Student: The target is the glycerol operon regulatory protein from Marinococcus.

Its sequence is: MNTNGTVQSVDRALRIIDLLAEAPEGMGVTELANRLNVSKSTVHRLLASLLQKGYVKQGNERDVYTLGFTFMEMGERVAESIDVRKAAGDIIHDLAKATASTVHLVQLEGAQVVYIDKVETYARLRLFSRVGRKAPLYCTGVGKALLAFQPPHVQDKLLGEQEMIRHTPHTITSKEAMMPELDKIAQEGVAYDREEHELGVTCVAAPIFDFHRRAVAAVSVTMPHMNAETIDWEKTVLQVQRAAVSISRELGH

The starting minibinder is: SNDEILFKFALGIMYKFIKDLSPEALKEFEKEVYRLVIKGLFSSFDDYFDKAQAKVEELKRRQ

A model of the two together, with the target as the first chain:
Amino acid sequence: MNTNGTVQSVDRALRIIDLLAEAPEGMGVTELANRLNVSKSTVHRLLASLLQKGYVKQGNERDVYTLGFTFMEMGERVAESIDVRKAAGDIIHDLAKATASTVHLVQLEGAQVVYIDKVETYARLRLFSRVGRKAPLYCTGVGKALLAFQPPHVQDKLLGEQEMIRHTPHTITSKEAMMPELDKIAQEGVAYDREEHELGVTCVAAPIFDFHRRAVAAVSVTMPHMNAETIDWEKTVLQVQRAAVSISRELGH
Amino acid sequence: SNDEILFKFALGIMYKFIKDLSPEALKEFEKEVYRLVIKGLFSSFDDYFDKAQAKVEELKRRQ
């Protein structure tokens, strides 16, 4: 029974989209009907609406559906509306070049970060960081940078909204253990993620402030943990901090 | 306040250069950073950094 403002047909259509997003080879009507626990006729009607708007597409030789090109257009419209992404512009490309490392740009969204831009330098490192994807605040460098520069009541709220799941042996999994970490980040003006989200991955991040002087975004460099042992951290930290300040100034800071 | 949070970030950028200053010198440095950042008296990261470093060097000479 749907209550409190949800519409069953909309929920089912969105569920189809989610299922297809996880299946790059696509799904047919029978599999979708089984996954949704609804009739094939219901799936056919839902797919018809999605087809008409280009949110799904269908192959000629098989009754298999995949995500359609309308999502590409919508993604570009969303990206164009993100002030931080626009402000970052060439700054994150310059940072990636200067550090020879993957650069991430994220925005705070609820109690998570959303990856809003990314510059990859080399292909050896495969990361969870697809643009549009969400990640936790407590176990990412960008998330901890954002947390450390929030007012205390906002920190408390954000940390209270999610269970801190252990992703690696290095993940900080309690509020009590996190608070000293955030204090250190605030003291040093930089956040590290040393294999806390993914083994073999190290990142360093700094916060970005908007026109109202609120920490709303973060920028980071990310590298294989093995590379972290041979780099000049003093220089790298300053390069990340410089990028963060430059982006903040483009936002009117 | 947002001003104090931003001020803390600006101090953090300089952390490695100020951690060994006397309490009196650190207080004077904090006043200079507050003035630079809150009043917007710098044109870029490098301008801020250079001004802040110059103040650290001045304070160290007084020891």

Tutor: All structures and outcomes here are computed predictions, not laboratory measurements.

Student: The first step is L41E, in a binder loop. What happens?

Tutor: The predicted effect is negative. Neither leucine nor glutamate keeps a steady contact with the target here, so the contacts don't explain the loss. The starting design remains the reference, the best so far, on which each step builds.

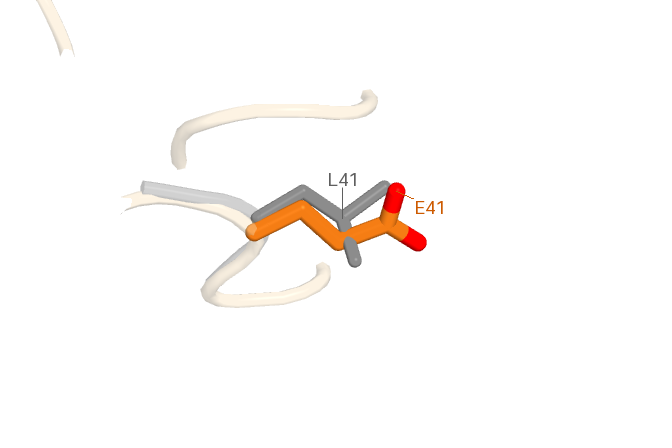
L41E, with no target residue near enough to draw; close-ups show old side chains in gray, new ones in orange and target residues in blue. Each close-up shows one of several predicted models, with close polar atoms joined by dashes; the text counts only contacts that most of the models share.

Student: And G40D, next door?

Tutor: Predicted affinity increases. Gly40 has no lasting target partner, whereas Asp40 forms a salt bridge with the target's Arg249. The binder's Val37 also gains a backbone hydrogen bond to target Arg213. Placing a negative charge beside an arginine plausibly explains the gain, and G40D joins the reference.

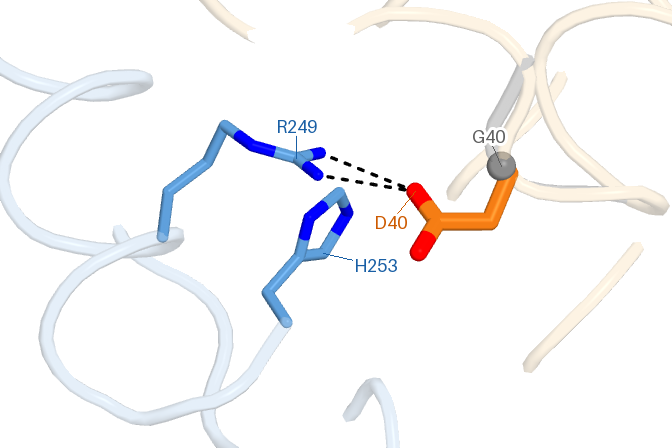
G40D, with target residues Arg249 and His253.

Student: What about G12K, V37L and D40G together?

Tutor: That variant underperforms badly in silico and has no reliable pose. In the reference, Gly12 on the first helix grazes the target from Ala186 to Gly189, where lysine may not fit. The step also removes the aspartate that pairs with target Arg249 and enlarges the binder's Val37, so no single change can be blamed.

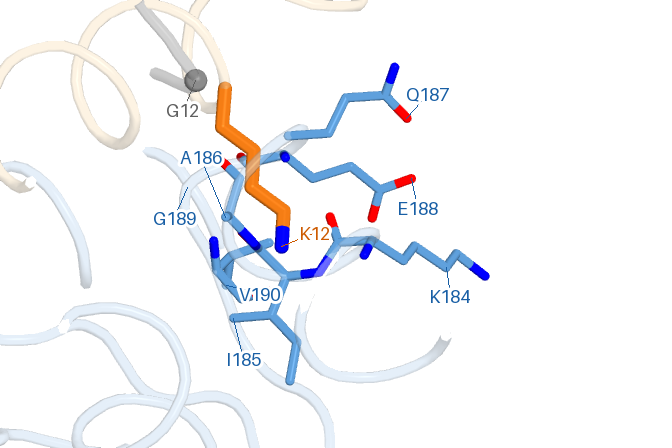
G12K laid onto the earlier pose, beside target residues Lys184 through Val190.

Student: How does K8R fare, on the first helix?

Tutor: Predicted affinity is essentially unchanged. Lysine and arginine are both long and positively charged, and each only brushes the target's Phe149 and Ala186. The reference keeps Lys8.

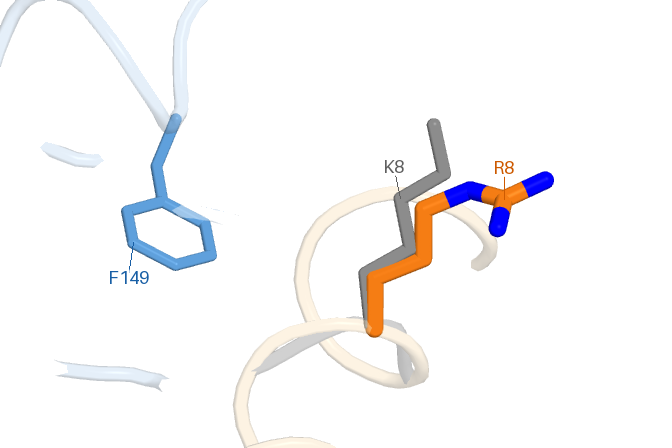
K8R, with target residue Phe149.

Student: And I5W, on the same helix?

Tutor: Predicted affinity decreases. Ile5 rests against the target's Phe149, Gln150, Pro151 and Phe209. Tryptophan reaches target Pro152 but gives up Phe209, and the binder's Phe9 loses contact with target Val245. The larger ring may disturb how the helix sits on this mostly nonpolar surface.

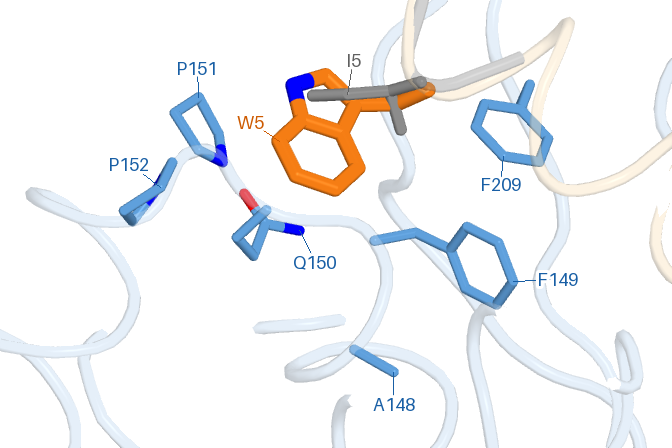
I5W, with target residues Ala148 through Pro152 and Phe209.

Student: What does F9Y do, a turn further along?

Tutor: The predicted effect is strongly negative. Phe9 nestles among the target's Phe149, Gly189, Ala206, Pro207, Phe209 and Val245, while the tyrosine variant cannot be placed with confidence. Tyrosine adds only a hydroxyl, which suggests that this hydrophobic pocket has little room or poor hydrogen bonding partners for it.

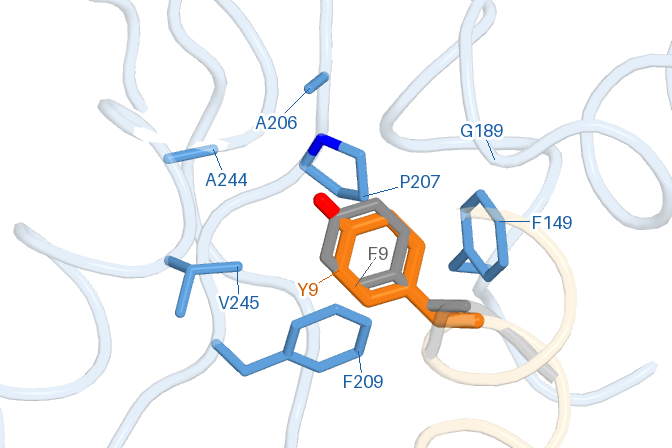
F9Y, with target residues including Phe149, Pro207, Phe209 and Val245.

Student: How about D40G with Y48W and E57R?

Tutor: The predicted effect is neutral, so the reference stays. Binder positions 48 and 57, on the third helix, have no steady target contact before or after. The salt bridge to target Arg249 disappears, as do the contacts of binder Val37 with target Arg213 and binder Phe45 with target Gln241. The contacts don't explain why these losses cost nothing overall, but Asp40 appears dispensable in this combination.

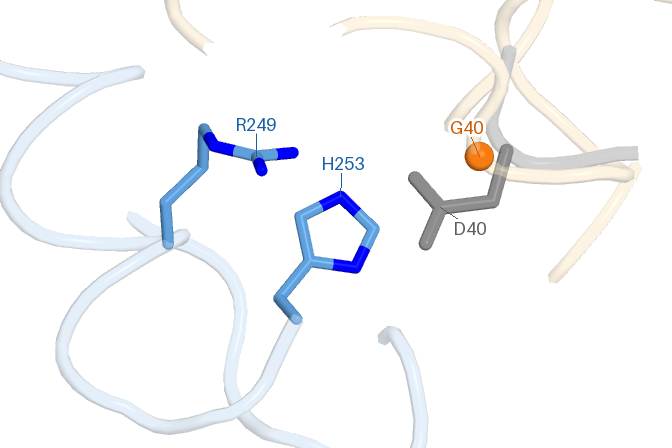
D40G, with target residues Arg249 and His253.

Student: What comes of L6Q, G12D and I38W?

Tutor: Predicted affinity decreases sharply, and no dependable pose emerges. Leu6 lies against the target's Phe209, Arg213 and His253, where glutamine would offer less hydrophobic surface. Aspartate at binder position 12 would bring bulk and negative charge near target Glu188, and tryptophan enlarges a second-helix residue that only skims target Arg213. Any of these could contribute.

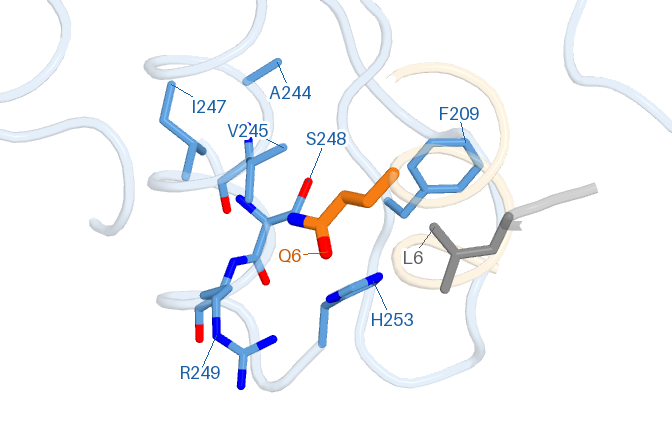
L6Q laid onto the earlier pose, with target residues including Phe209, Val245 and His253.

Student: And N2E alone, at the start of the first helix?

Tutor: It underperforms by a wide margin in silico, leaving the binder's placement uncertain. Asn2 hydrogen bonds to the backbone of the target's His212 and leans on its Arg213. Glutamate is longer and lacks asparagine's hydrogen bond donor, so the fit of the short amide may matter more than a negative charge near that arginine.

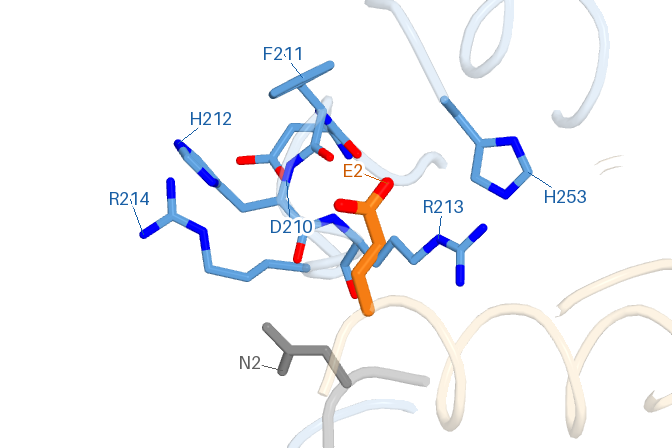
N2E laid onto the earlier pose, with target residues Asp210 through Arg214 and His253.

Student: What happens with Y15S, F17Y and V56I?

Tutor: The variant outperforms the reference in silico, and all three changes carry forward. On the first helix, Tyr17 gains a hydrogen bond to the target's Glu234, using a hydroxyl that phenylalanine lacks. Ser15 only grazes target Gln187 and Glu188, which Tyr15 lay against, and binder position 56 has no steady target contact either way. The new hydrogen bond is an attractive explanation, but this step doesn't isolate it.

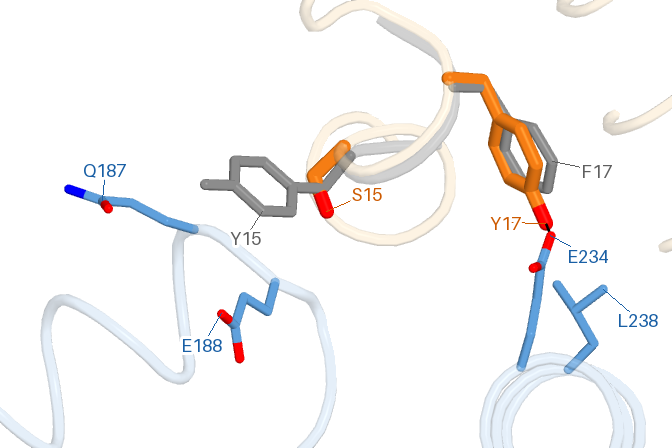
Y15S and F17Y, with target residues Gln187, Glu188, Glu234 and Leu238.

Student: And N2V, F42M and F45W?

Tutor: The predicted effect is heavily negative, with no trustworthy pose. Valine cannot reproduce the side-chain hydrogen bond from binder Asn2 to target His212. In the reference, Phe42 in the loop lies against target Arg249 and makes a backbone hydrogen bond to it, while Phe45 sits on target Gln241, Arg242 and Val245. With all these sites altered together, their shares of the loss are unknown.

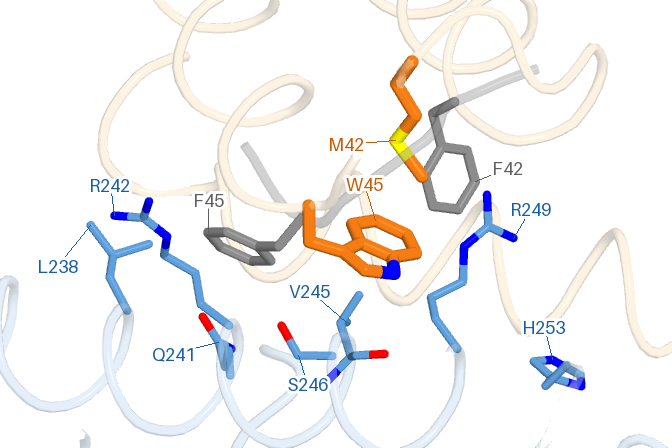
F45W and F42M, with target residues including Gln241, Arg242, Val245 and Arg249.

Student: What about I5W combined with G12L and S43W?

Tutor: Predicted affinity decreases greatly, and the binder adopts a different pose. Trp5 now meets the target's Phe149, Glu188, Gly189 and Phe209 and hydrogen bonds to the backbone of its Gln187. Leu12 has no steady partner, and Trp43 loses the backbone hydrogen bond that Ser43 makes to target Arg249. The added bulk may push the binder out of place, and the new contacts apparently don't compensate.

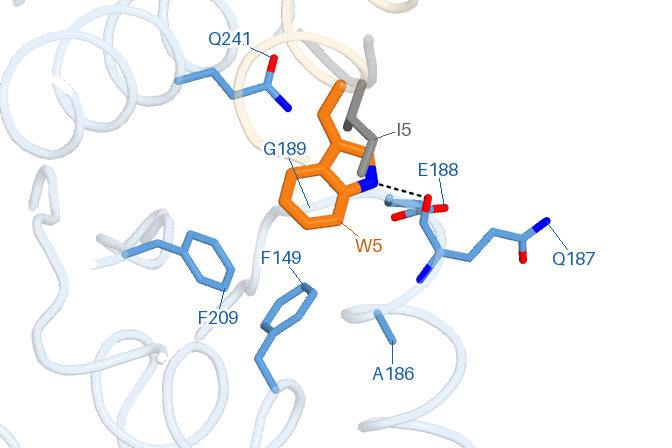
I5W, with the old binder laid onto the new pose and target residues including Phe149, Gln187 and Phe209.

Student: How do I5H, Y17I and D46N fare?

Tutor: Together they underperform severely in silico. His5 keeps the target's Phe149, Gln150 and Pro151 but loses Phe209. Ile17 cannot hydrogen bond to target Glu234. On the third helix, Asn46 makes a hydrogen bond to target Arg242 where Asp46 has a salt bridge. Each change plausibly weakens a different part of the interface.

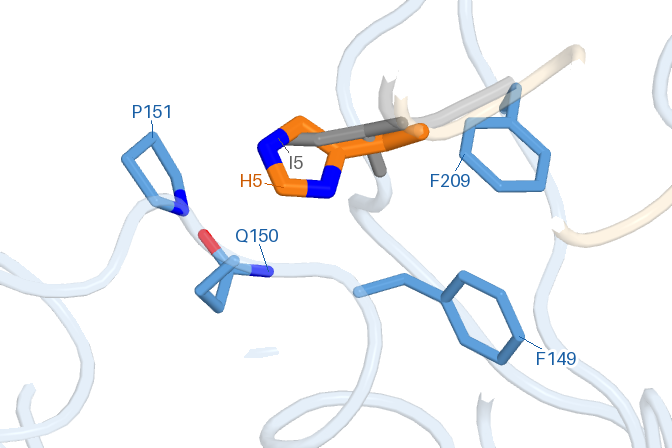
I5H, with target residues Phe149, Gln150, Pro151 and Phe209.

Student: What does F9Y do on the current reference?

Tutor: The predicted effect is again negative, though less severe. This time there is a pose: Tyr9 retains the target's Phe149, Gly189, Pro207 and Phe209 but loses its Ala206 and Val245. Both backgrounds favor phenylalanine, consistent with a pocket that accommodates the hydroxyl poorly.

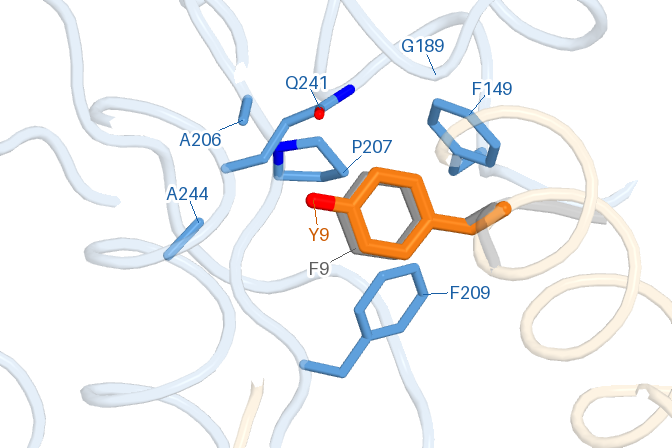
F9Y, with target residues including Phe149, Gly189, Pro207 and Phe209.

Student: And G12Y by itself?

Tutor: Predicted affinity decreases steeply, and the binder finds no convincing placement. Gly12 lightly touches the target from Ala186 to Gly189, and probably permits that close approach by having no side chain. This step isolates the position, and the same crowding could apply to the earlier lysine, aspartate and leucine variants.

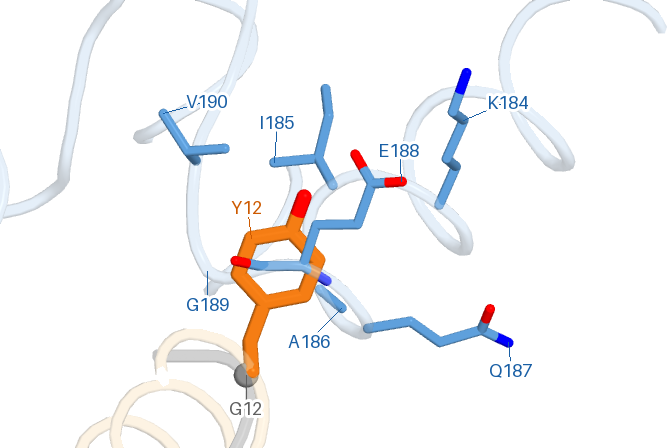
G12Y laid onto the earlier pose, beside target residues Lys184 through Val190.

Student: What about F45R, on the third helix?

Tutor: It has a large negative predicted effect, and no reliable pose remains. Phe45 covers the target's Val245, Gln241 and Arg242 along one helix. Arginine replaces a hydrophobic ring with a positive charge beside another arginine, so lost packing and repulsion are both plausible causes.

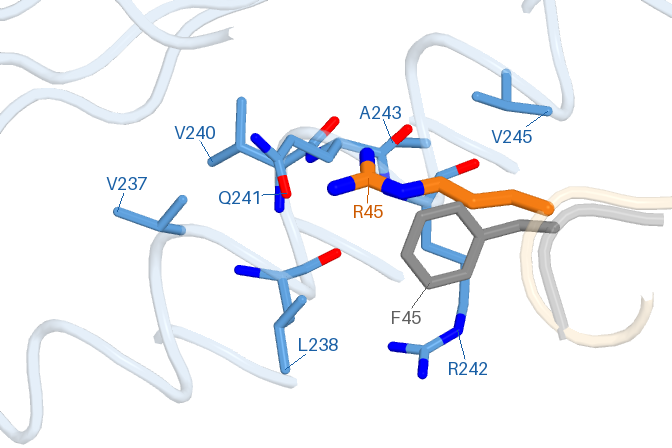
F45R laid onto the earlier pose, with target residues including Gln241, Arg242 and Val245.

Student: And F49L, a turn along that helix?

Tutor: This variant underperforms in silico. Phe49 rests on the target's Leu238, whereas the smaller leucine only brushes its Arg242. Binder Phe42 gains contact with target Val245, but binder Val37 and Asp40 lose their bonds to target Arg213 and Arg249, respectively. Hydrophobicity alone seems insufficient here without the ring's reach.

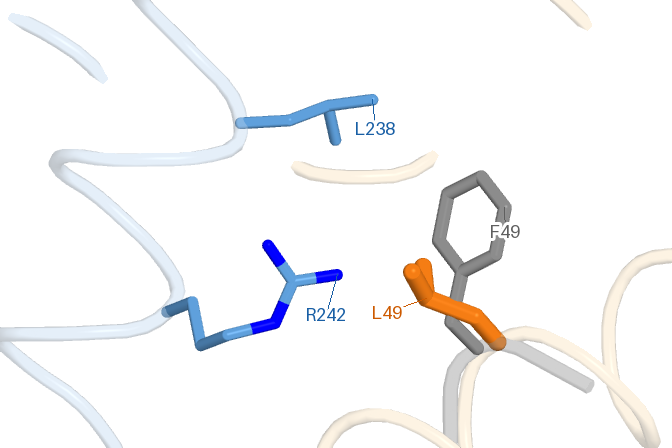
F49L, with target residues Leu238 and Arg242.

Student: What does A10Y do, on the first helix?

Tutor: The predicted effect is positive, and A10Y enters the reference. Ala10 makes no steady target contact, while Tyr10 lies against the target's Val245 and His253 and hydrogen bonds to that histidine. The binder's Phe9 loses contact with target Ala206, but filling unused space with a ring and a well-partnered hydroxyl appears to outweigh that.

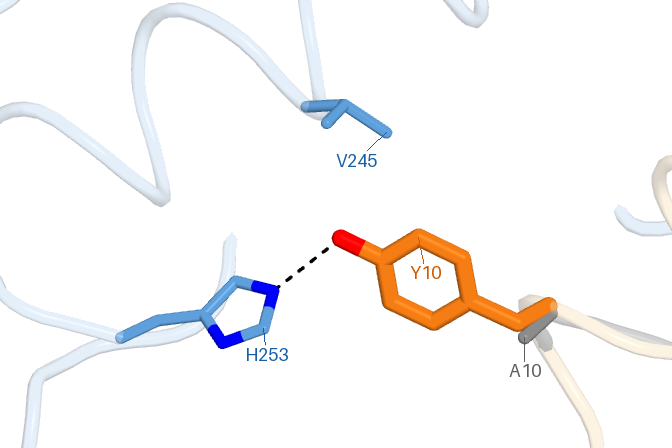
A10Y, with target residues Val245 and His253.

Student: Which design is best overall?

Tutor: The one carrying A10Y, Y15S, F17Y, G40D and V56I. It far outperforms the starting design in silico, and its interface is predicted with confidence.

Its sequence is: SNDEILFKFYLGIMSKYIKDLSPEALKEFEKEVYRLVIKDLFSSFDDYFDKAQAKIEELKRRQ

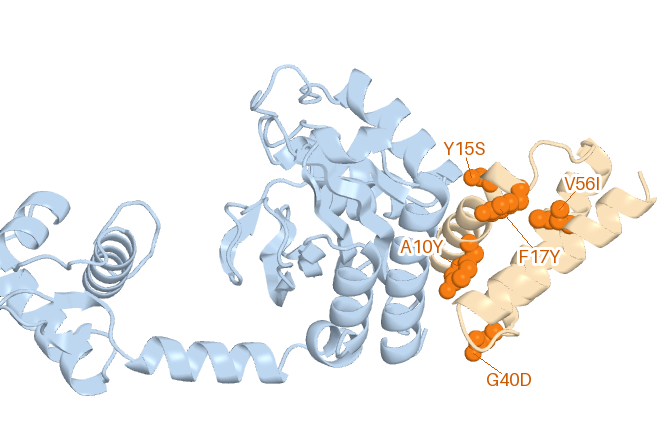
The final complex, with the target pale blue, the binder pale orange and side chains that differ from the start as orange spheres.

Student: So what does this target want from a binder?

Tutor: The predictions favor a closely fitted hydrophobic center. On the binder's first helix, Ile5, Leu6 and Phe9 cover the target surface around Phe149 and Phe209, while Gly12 leaves room for a close approach. On the third helix, the rings of Phe45 and Phe49 meet the target helix bearing Leu238 and Val245.

Around that center, they favor polar groups with specific partners. Binder Asn2 bonds to the backbone of target His212, and Tyr10 adds packing and a hydrogen bond at target His253. Binder Asp3, Asp40 and Asp46 pair with target Arg213, Arg249 and Arg242, respectively, though only Asp40 is tested alone. Binder Tyr17 reaches target Glu234, with its benefit seen only alongside other changes.

The predictions argue against bulk at binder position 12, tryptophan at 5, a hydroxyl on the ring at 9, glutamate at 2 or 41, arginine at 45 and the smaller leucine at 49. Overall, they favor preserving the fitted center and adding contacts from positions that don't yet engage the target.